Design review: a minibinder against a Porphyromonas zeta toxin domain-containing protein

The binder covered a mostly helical surface near the C-terminal end of a zeta toxin domain-containing protein from Porphyromonas, where leucines and isoleucines lay among charged side chains. Every structure and binding outcome here was a computed estimate, and none was measured.

Target sequence: MKRSDVEALLTQLKGFYISDKEPSGHPRAIILGGQPSAGKSALAKIAQNELPSILTINGDKYREHHPLHKELIKEPLKYSSETQIFSNVFTEGLIDEAIRNRLNVSVEGTMRRSEVVADTARKFKRAGFEVELMCISAPPELTAVNLFSRYASEVQLMDSGRLADFESHNQACNGILKTLDDAYGNKDIDRIRLYALFGMELIADYQRNEDGLWTIQEKPSELIERIRDKQLQNRELVLLLIDKGLTALSIIQDETIREKLISQLHHLIRRTSTMQSHQ

Starting binder: MSKKEKYLKNAIELLKTYRKIQREVEKFIKENDKKNFTKEAREYLDKGFFLEDKIVDKLVDLIDDLYDYAKAG

The 73-residue binder laid two helices on this surface. Residues numbered up to 73 are the binder's, and higher numbers are the target's. Each round modified the incumbent, the best design at that point.

Round 1. F37M/G73S changed two loop residues, neither in steady contact with the target. The pair produced tighter predicted binding than the starting design and was carried forward. Met37 and Ser73 also stayed clear of the target, so the contacts did not explain the gain.

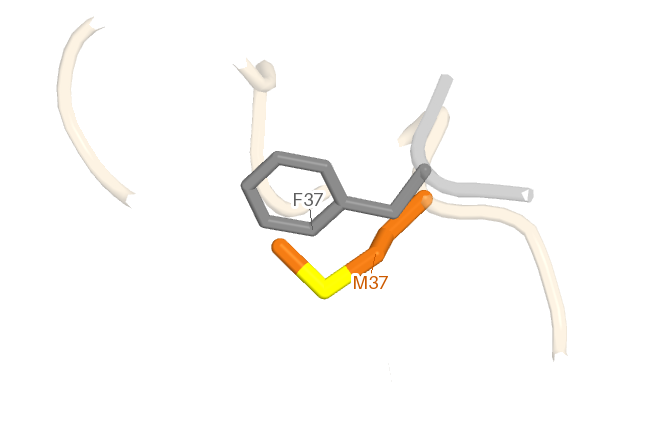
F37M, with no target residue near enough to draw; close-ups show old side chains in gray, new ones in orange and target residues in blue. Dashes in these pictures mark polar contacts in a single prediction; a bond that most other predictions lack is treated as absent in the text.

Round 2. Y18M/V56M/D64H/A70Y altered both helices. Tyr18 had hydrogen-bonded to Glu236 and touched Leu239, Val56 lay against Arg235 and Met275, Asp64 grazed His266 and Ile269, and Ala70 met Ile262. The modelled interface was less stable, and the incumbent stayed. In a changed pose, His64 hydrogen-bonded to His266 and touched Arg270, while Tyr70 met Glu259 and Ile262. Neither methionine held a steady contact, a loss that may have outweighed those additions.

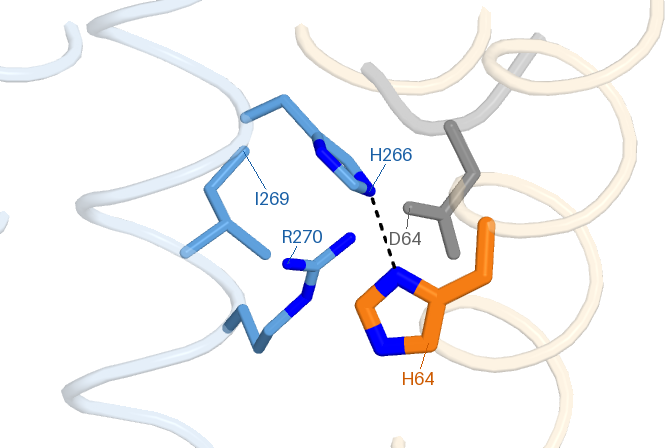
D64H beside target His266, Ile269 and Arg270.

Round 3. L15H/R19H/V56E replaced Leu15, which rested against Asp243; Arg19, which formed a salt bridge with Glu236; and Val56, which touched Arg235 and Met275. The result was predicted to be a far poorer binder and was dropped. It could not be placed reliably on the target. Polar groups at two nonpolar contacts were a plausible cause, as was the loss of arginine's charge.

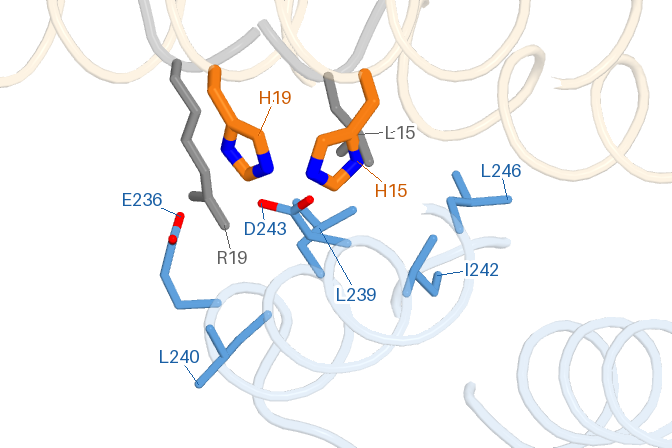
L15H and R19H overlaid on the earlier pose, near target Glu236, Leu239, Ile242 and Asp243.

Round 4. In K6M/E43K/D64E/A70S, Lys6 and Glu43 had no lasting contacts, Asp64 only brushed His266 and Ile269, and Ala70 touched Ile262. The variant was expected to attach more firmly and became the incumbent. Glu64 formed a salt bridge with Arg270, Ser70 kept the Ile262 contact, and Met6 and Lys43 remained unengaged. Glutamate's extra methylene probably brought the charge within reach, although its contribution was not isolated.

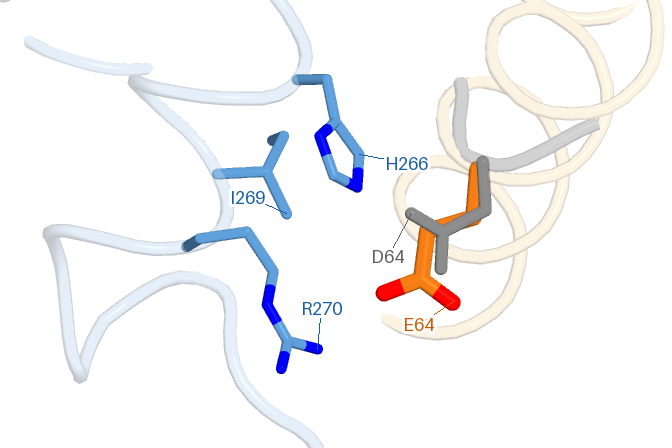
D64E with target His266, Ile269 and Arg270.

Round 5. R19E/Y67K exchanged Glu236's salt-bridge partner and the tyrosine lying across Ile262, Ser263 and His266. Grafting these onto the incumbent greatly loosened its predicted grip, and they were discarded. No dependable pose emerged. Glu19 would have faced a like charge, and lysine lacked tyrosine's broad ring, so either could have been responsible.

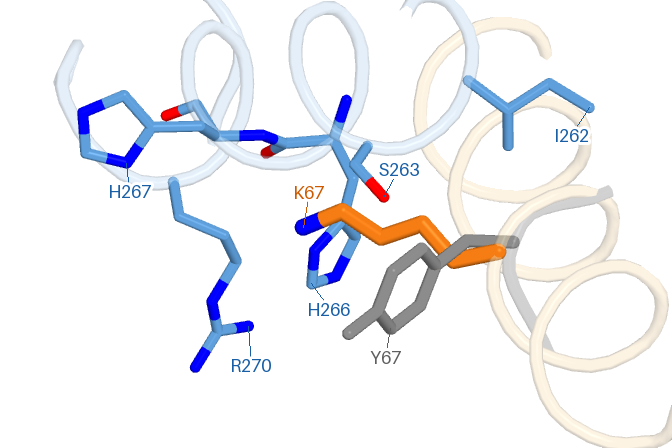
Y67K superimposed on the earlier pose, near target Ile262, Ser263 and His266.

Round 6. I12F/R19V replaced Ile12, which touched Leu246, and Arg19, still paired with Glu236. The modelling suggested that this disfavored complex formation, so the incumbent remained. Phe12 reached Leu246 and Thr247, and Tyr18 gained contact with Arg235, but Val19 held nothing steadily. The Glu5–Arg258 salt bridge and Ala11–Leu246 contact also disappeared, hinting that the bulkier ring or the missing arginine had disturbed the first helix.

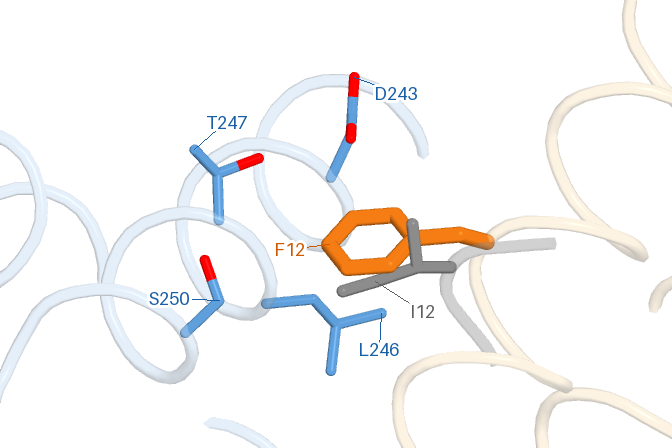
I12F among target Asp243, Leu246, Thr247 and Ser250.

Round 7. E5A/L66E/Y67M changed Glu5, the partner of Arg258, along with Leu66 and Tyr67, which both covered Ile262. Tyr67 also met Ser263 and His266. Computed binding was much looser than the incumbent's, and the set was rejected. Its position on the target was uncertain. A carboxylate beside nonpolar Ile262 probably carried a desolvation cost, on top of the missing ring and salt bridge.

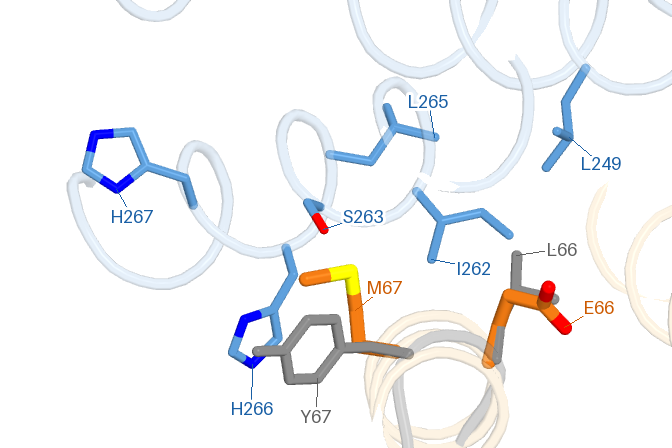
L66E and Y67M laid onto the earlier pose, with target Ile262, Leu265 and His266.

Round 8. L15P/R19K substituted Leu15, then against Ile242 and Asp243, and the arginine paired with Glu236. The interface was predicted to be far less stable, and neither substitution was kept. No trustworthy arrangement was found. Lysine preserved the charge, whereas proline lacks the backbone NH that a helix needs, making Pro15 the likelier, though unproven, cause.

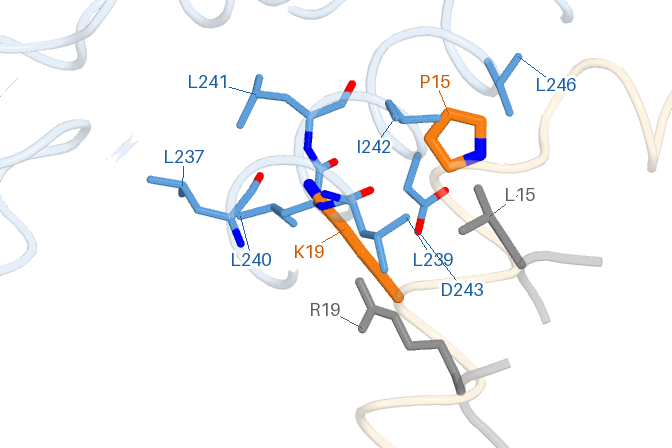
L15P and R19K on the earlier pose, near target Leu239, Ile242 and Asp243.

Round 9. L15I/Q22R changed the same leucine and Gln22, which hydrogen-bonded to Glu236. The variant was a roughly equivalent binder by prediction, leaving the incumbent in place. Ile15 retained Ile242 and Asp243, as suited a similarly sized hydrophobe. Arg22 touched Glu236 without the hydrogen bond, perhaps offset by a new Tyr18–Glu236 contact and an Arg19–Asp243 salt bridge.

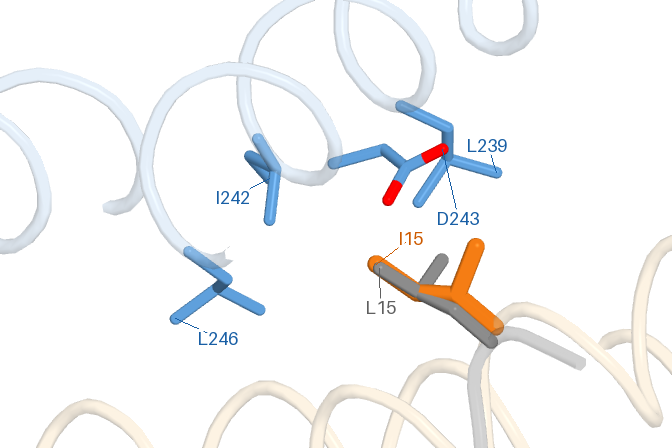
L15I facing target Leu239, Ile242, Asp243 and Leu246.

Round 10. V60K/L66Q replaced Val60, which lay against Met275, and Leu66, which lay against Ile262. With these substitutions the binder was expected to attach much less firmly, and they were set aside. The complex could not be modelled with confidence. Both put polar side chains against hydrophobic partners, which likely offered little in return for the water displaced.

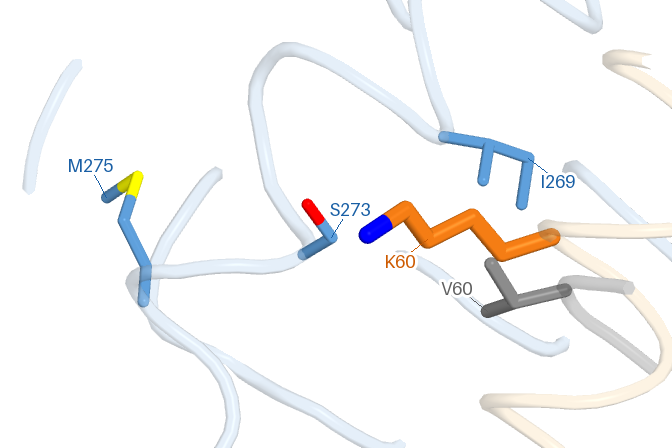
V60K near target Ile269, Ser273 and Met275.

Round 11. L8I/V60A altered Leu8, which spanned Leu246, Leu249 and Ser250, and Val60 beside Met275. The pair improved the incumbent's modelled grip and was adopted. Ile8 kept only Leu249, while Ala60 still touched Met275, now joined by Leu59. The smaller alanine may have let the second helix settle closer, but the two effects were not separated.

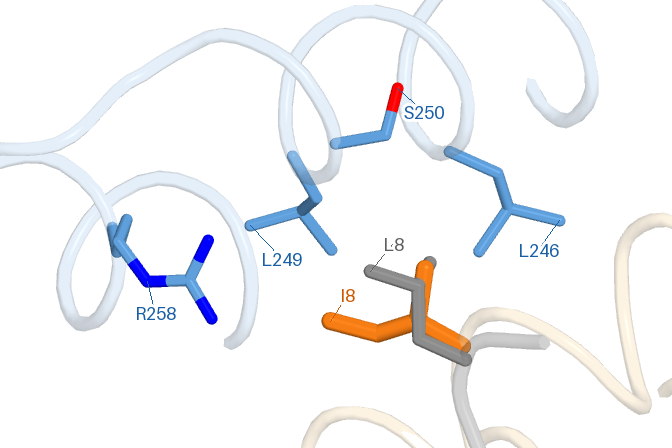
L8I with target Leu246, Leu249, Ser250 and Arg258.

Round 12. K4E/R19I replaced Lys4, which paired with Glu255 and touched Ile262, and Arg19, which paired with Glu236. This was predicted to disfavor complex formation strongly and was not retained. Glu4 took up Arg258 while Glu5 lost it, suggesting competition between neighboring acids. Ile19 made no steady contact. Tyr18 gained Arg235, but the Val56–Met275 and Asp57–Ser277 contacts vanished.

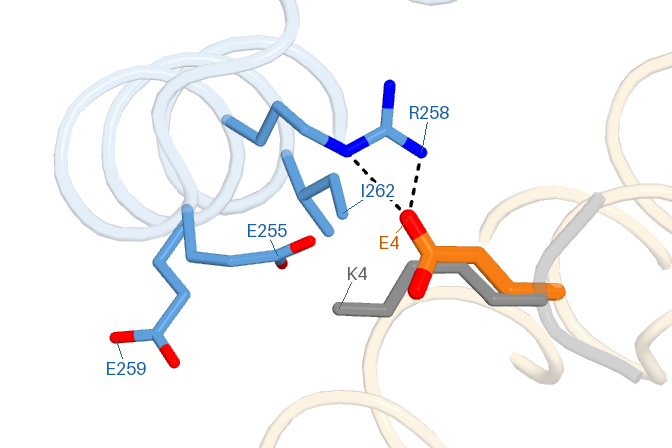
K4E among target Glu255, Arg258, Glu259 and Ile262.

Round 13. I8E/I12S/A60Q changed residues touching Leu249, Leu246 and Met275, respectively. Predicted binding was far looser, and the incumbent stood. The variant had no credible placement, probably because all three substitutions set polar groups against a nonpolar surface.

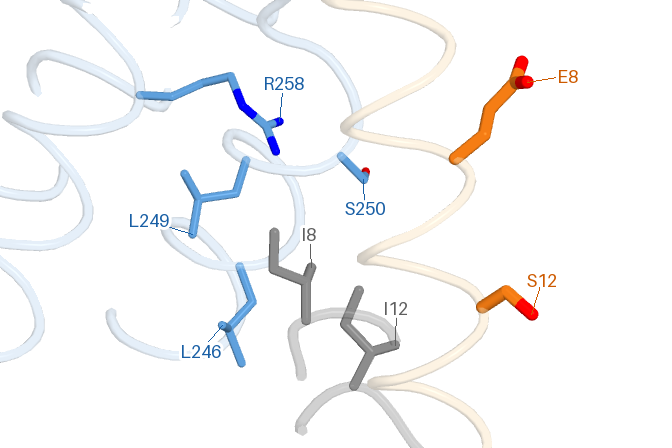
I8E and I12S overlaid on the earlier pose, near target Leu246, Leu249 and Ser250.

Round 14. In A11G/E52Q/D57A, Ala11 had touched Leu246, Glu52 had skimmed Arg235, and Asp57 had rested against Ser277. The computed interface was more stable, making this the new incumbent. Gly11 and Gln52 only grazed their partners, and Ala57 had none. Elsewhere, Ile8 gained Ser250, while Tyr18 hydrogen-bonded to Arg235 and leaned against Glu236. The benefit may therefore have come indirectly, from a small adjustment in fit.

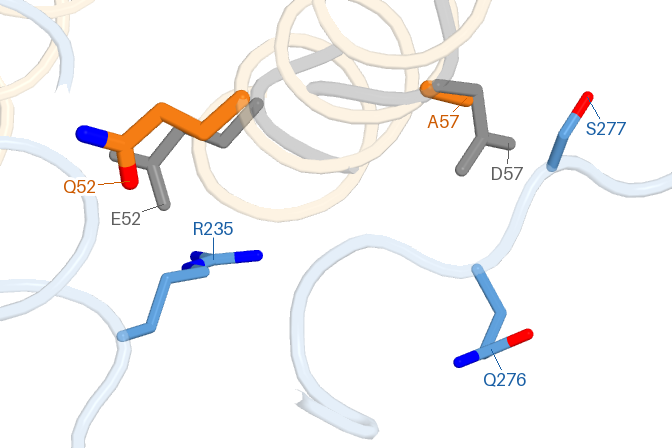
D57A and E52Q near target Arg235, Gln276 and Ser277.

Round 15. Q52Y/E64I replaced Gln52, in marginal contact with Arg235, and Glu64, which hydrogen-bonded to His266, touched Ile269 and paired with Arg270. The variant was a much poorer predicted binder and was discarded. Its pose was unresolved. Isoleucine could supply neither polar interaction, a likely cost, though the bulky Tyr52 may also have interfered.

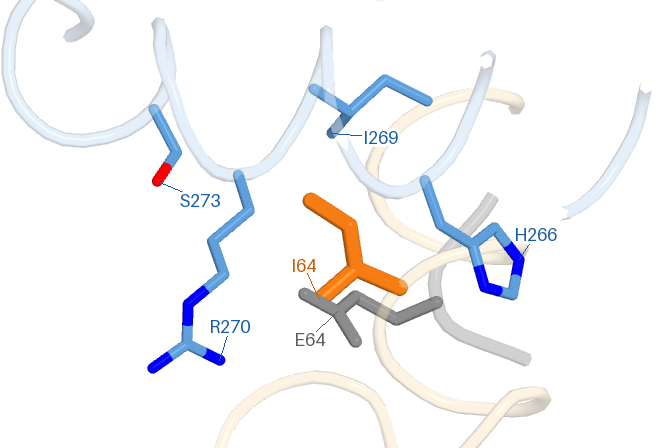
E64I beside target His266, Ile269 and Arg270.

The best design came from round 14 and combined the substitutions of rounds 1, 4, 11 and 14. It was predicted to bind far better than the start, with a confidently modelled interface.

Final binder: MSKKEMYIKNGIELLKTYRKIQREVEKFIKENDKKNMTKEARKYLDKGFFLQDKIVAKLADLIEDLYDYSKAS

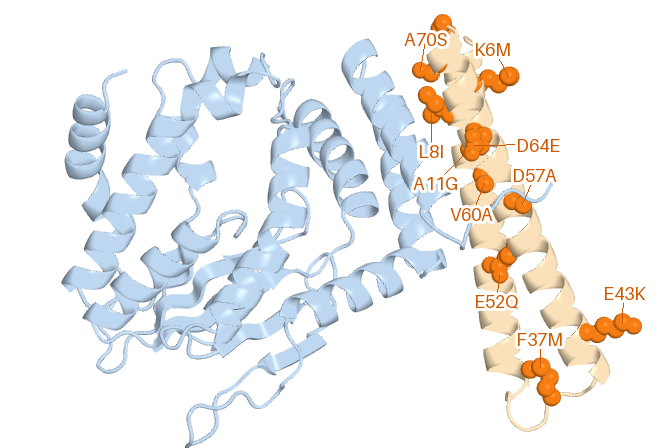
The final complex, with the target pale blue, the binder pale orange and side chains that differ from the start as orange spheres.

Since substitutions always came in groups, the preferences of single positions were inferred. The predictions favored a nonpolar core, with Ile8 on Leu249, Ile12 on Leu246, and leucine or isoleucine at 15 by Ile242. On the second helix, they favored Val56, Leu59 and a small Ala60 around Met275, Ile63 against Ile242, Leu265 and Ile269, and Leu66 and aromatic Tyr67 over Ile262.

Around that core, they favored complementary polar groups: Lys4 with Glu255, Glu5 with Arg258, Tyr18 and Gln22 with Glu236, Asp53 with Arg235, Asp61 with Ser277, and Glu64 with His266 and Arg270. Arg19 was worth keeping because every variant replacing it fared worse, although it had no steady contact in the final model. The predictions argued against polar side chains in the core, proline within a helix, and charge reversals opposite the target's glutamates.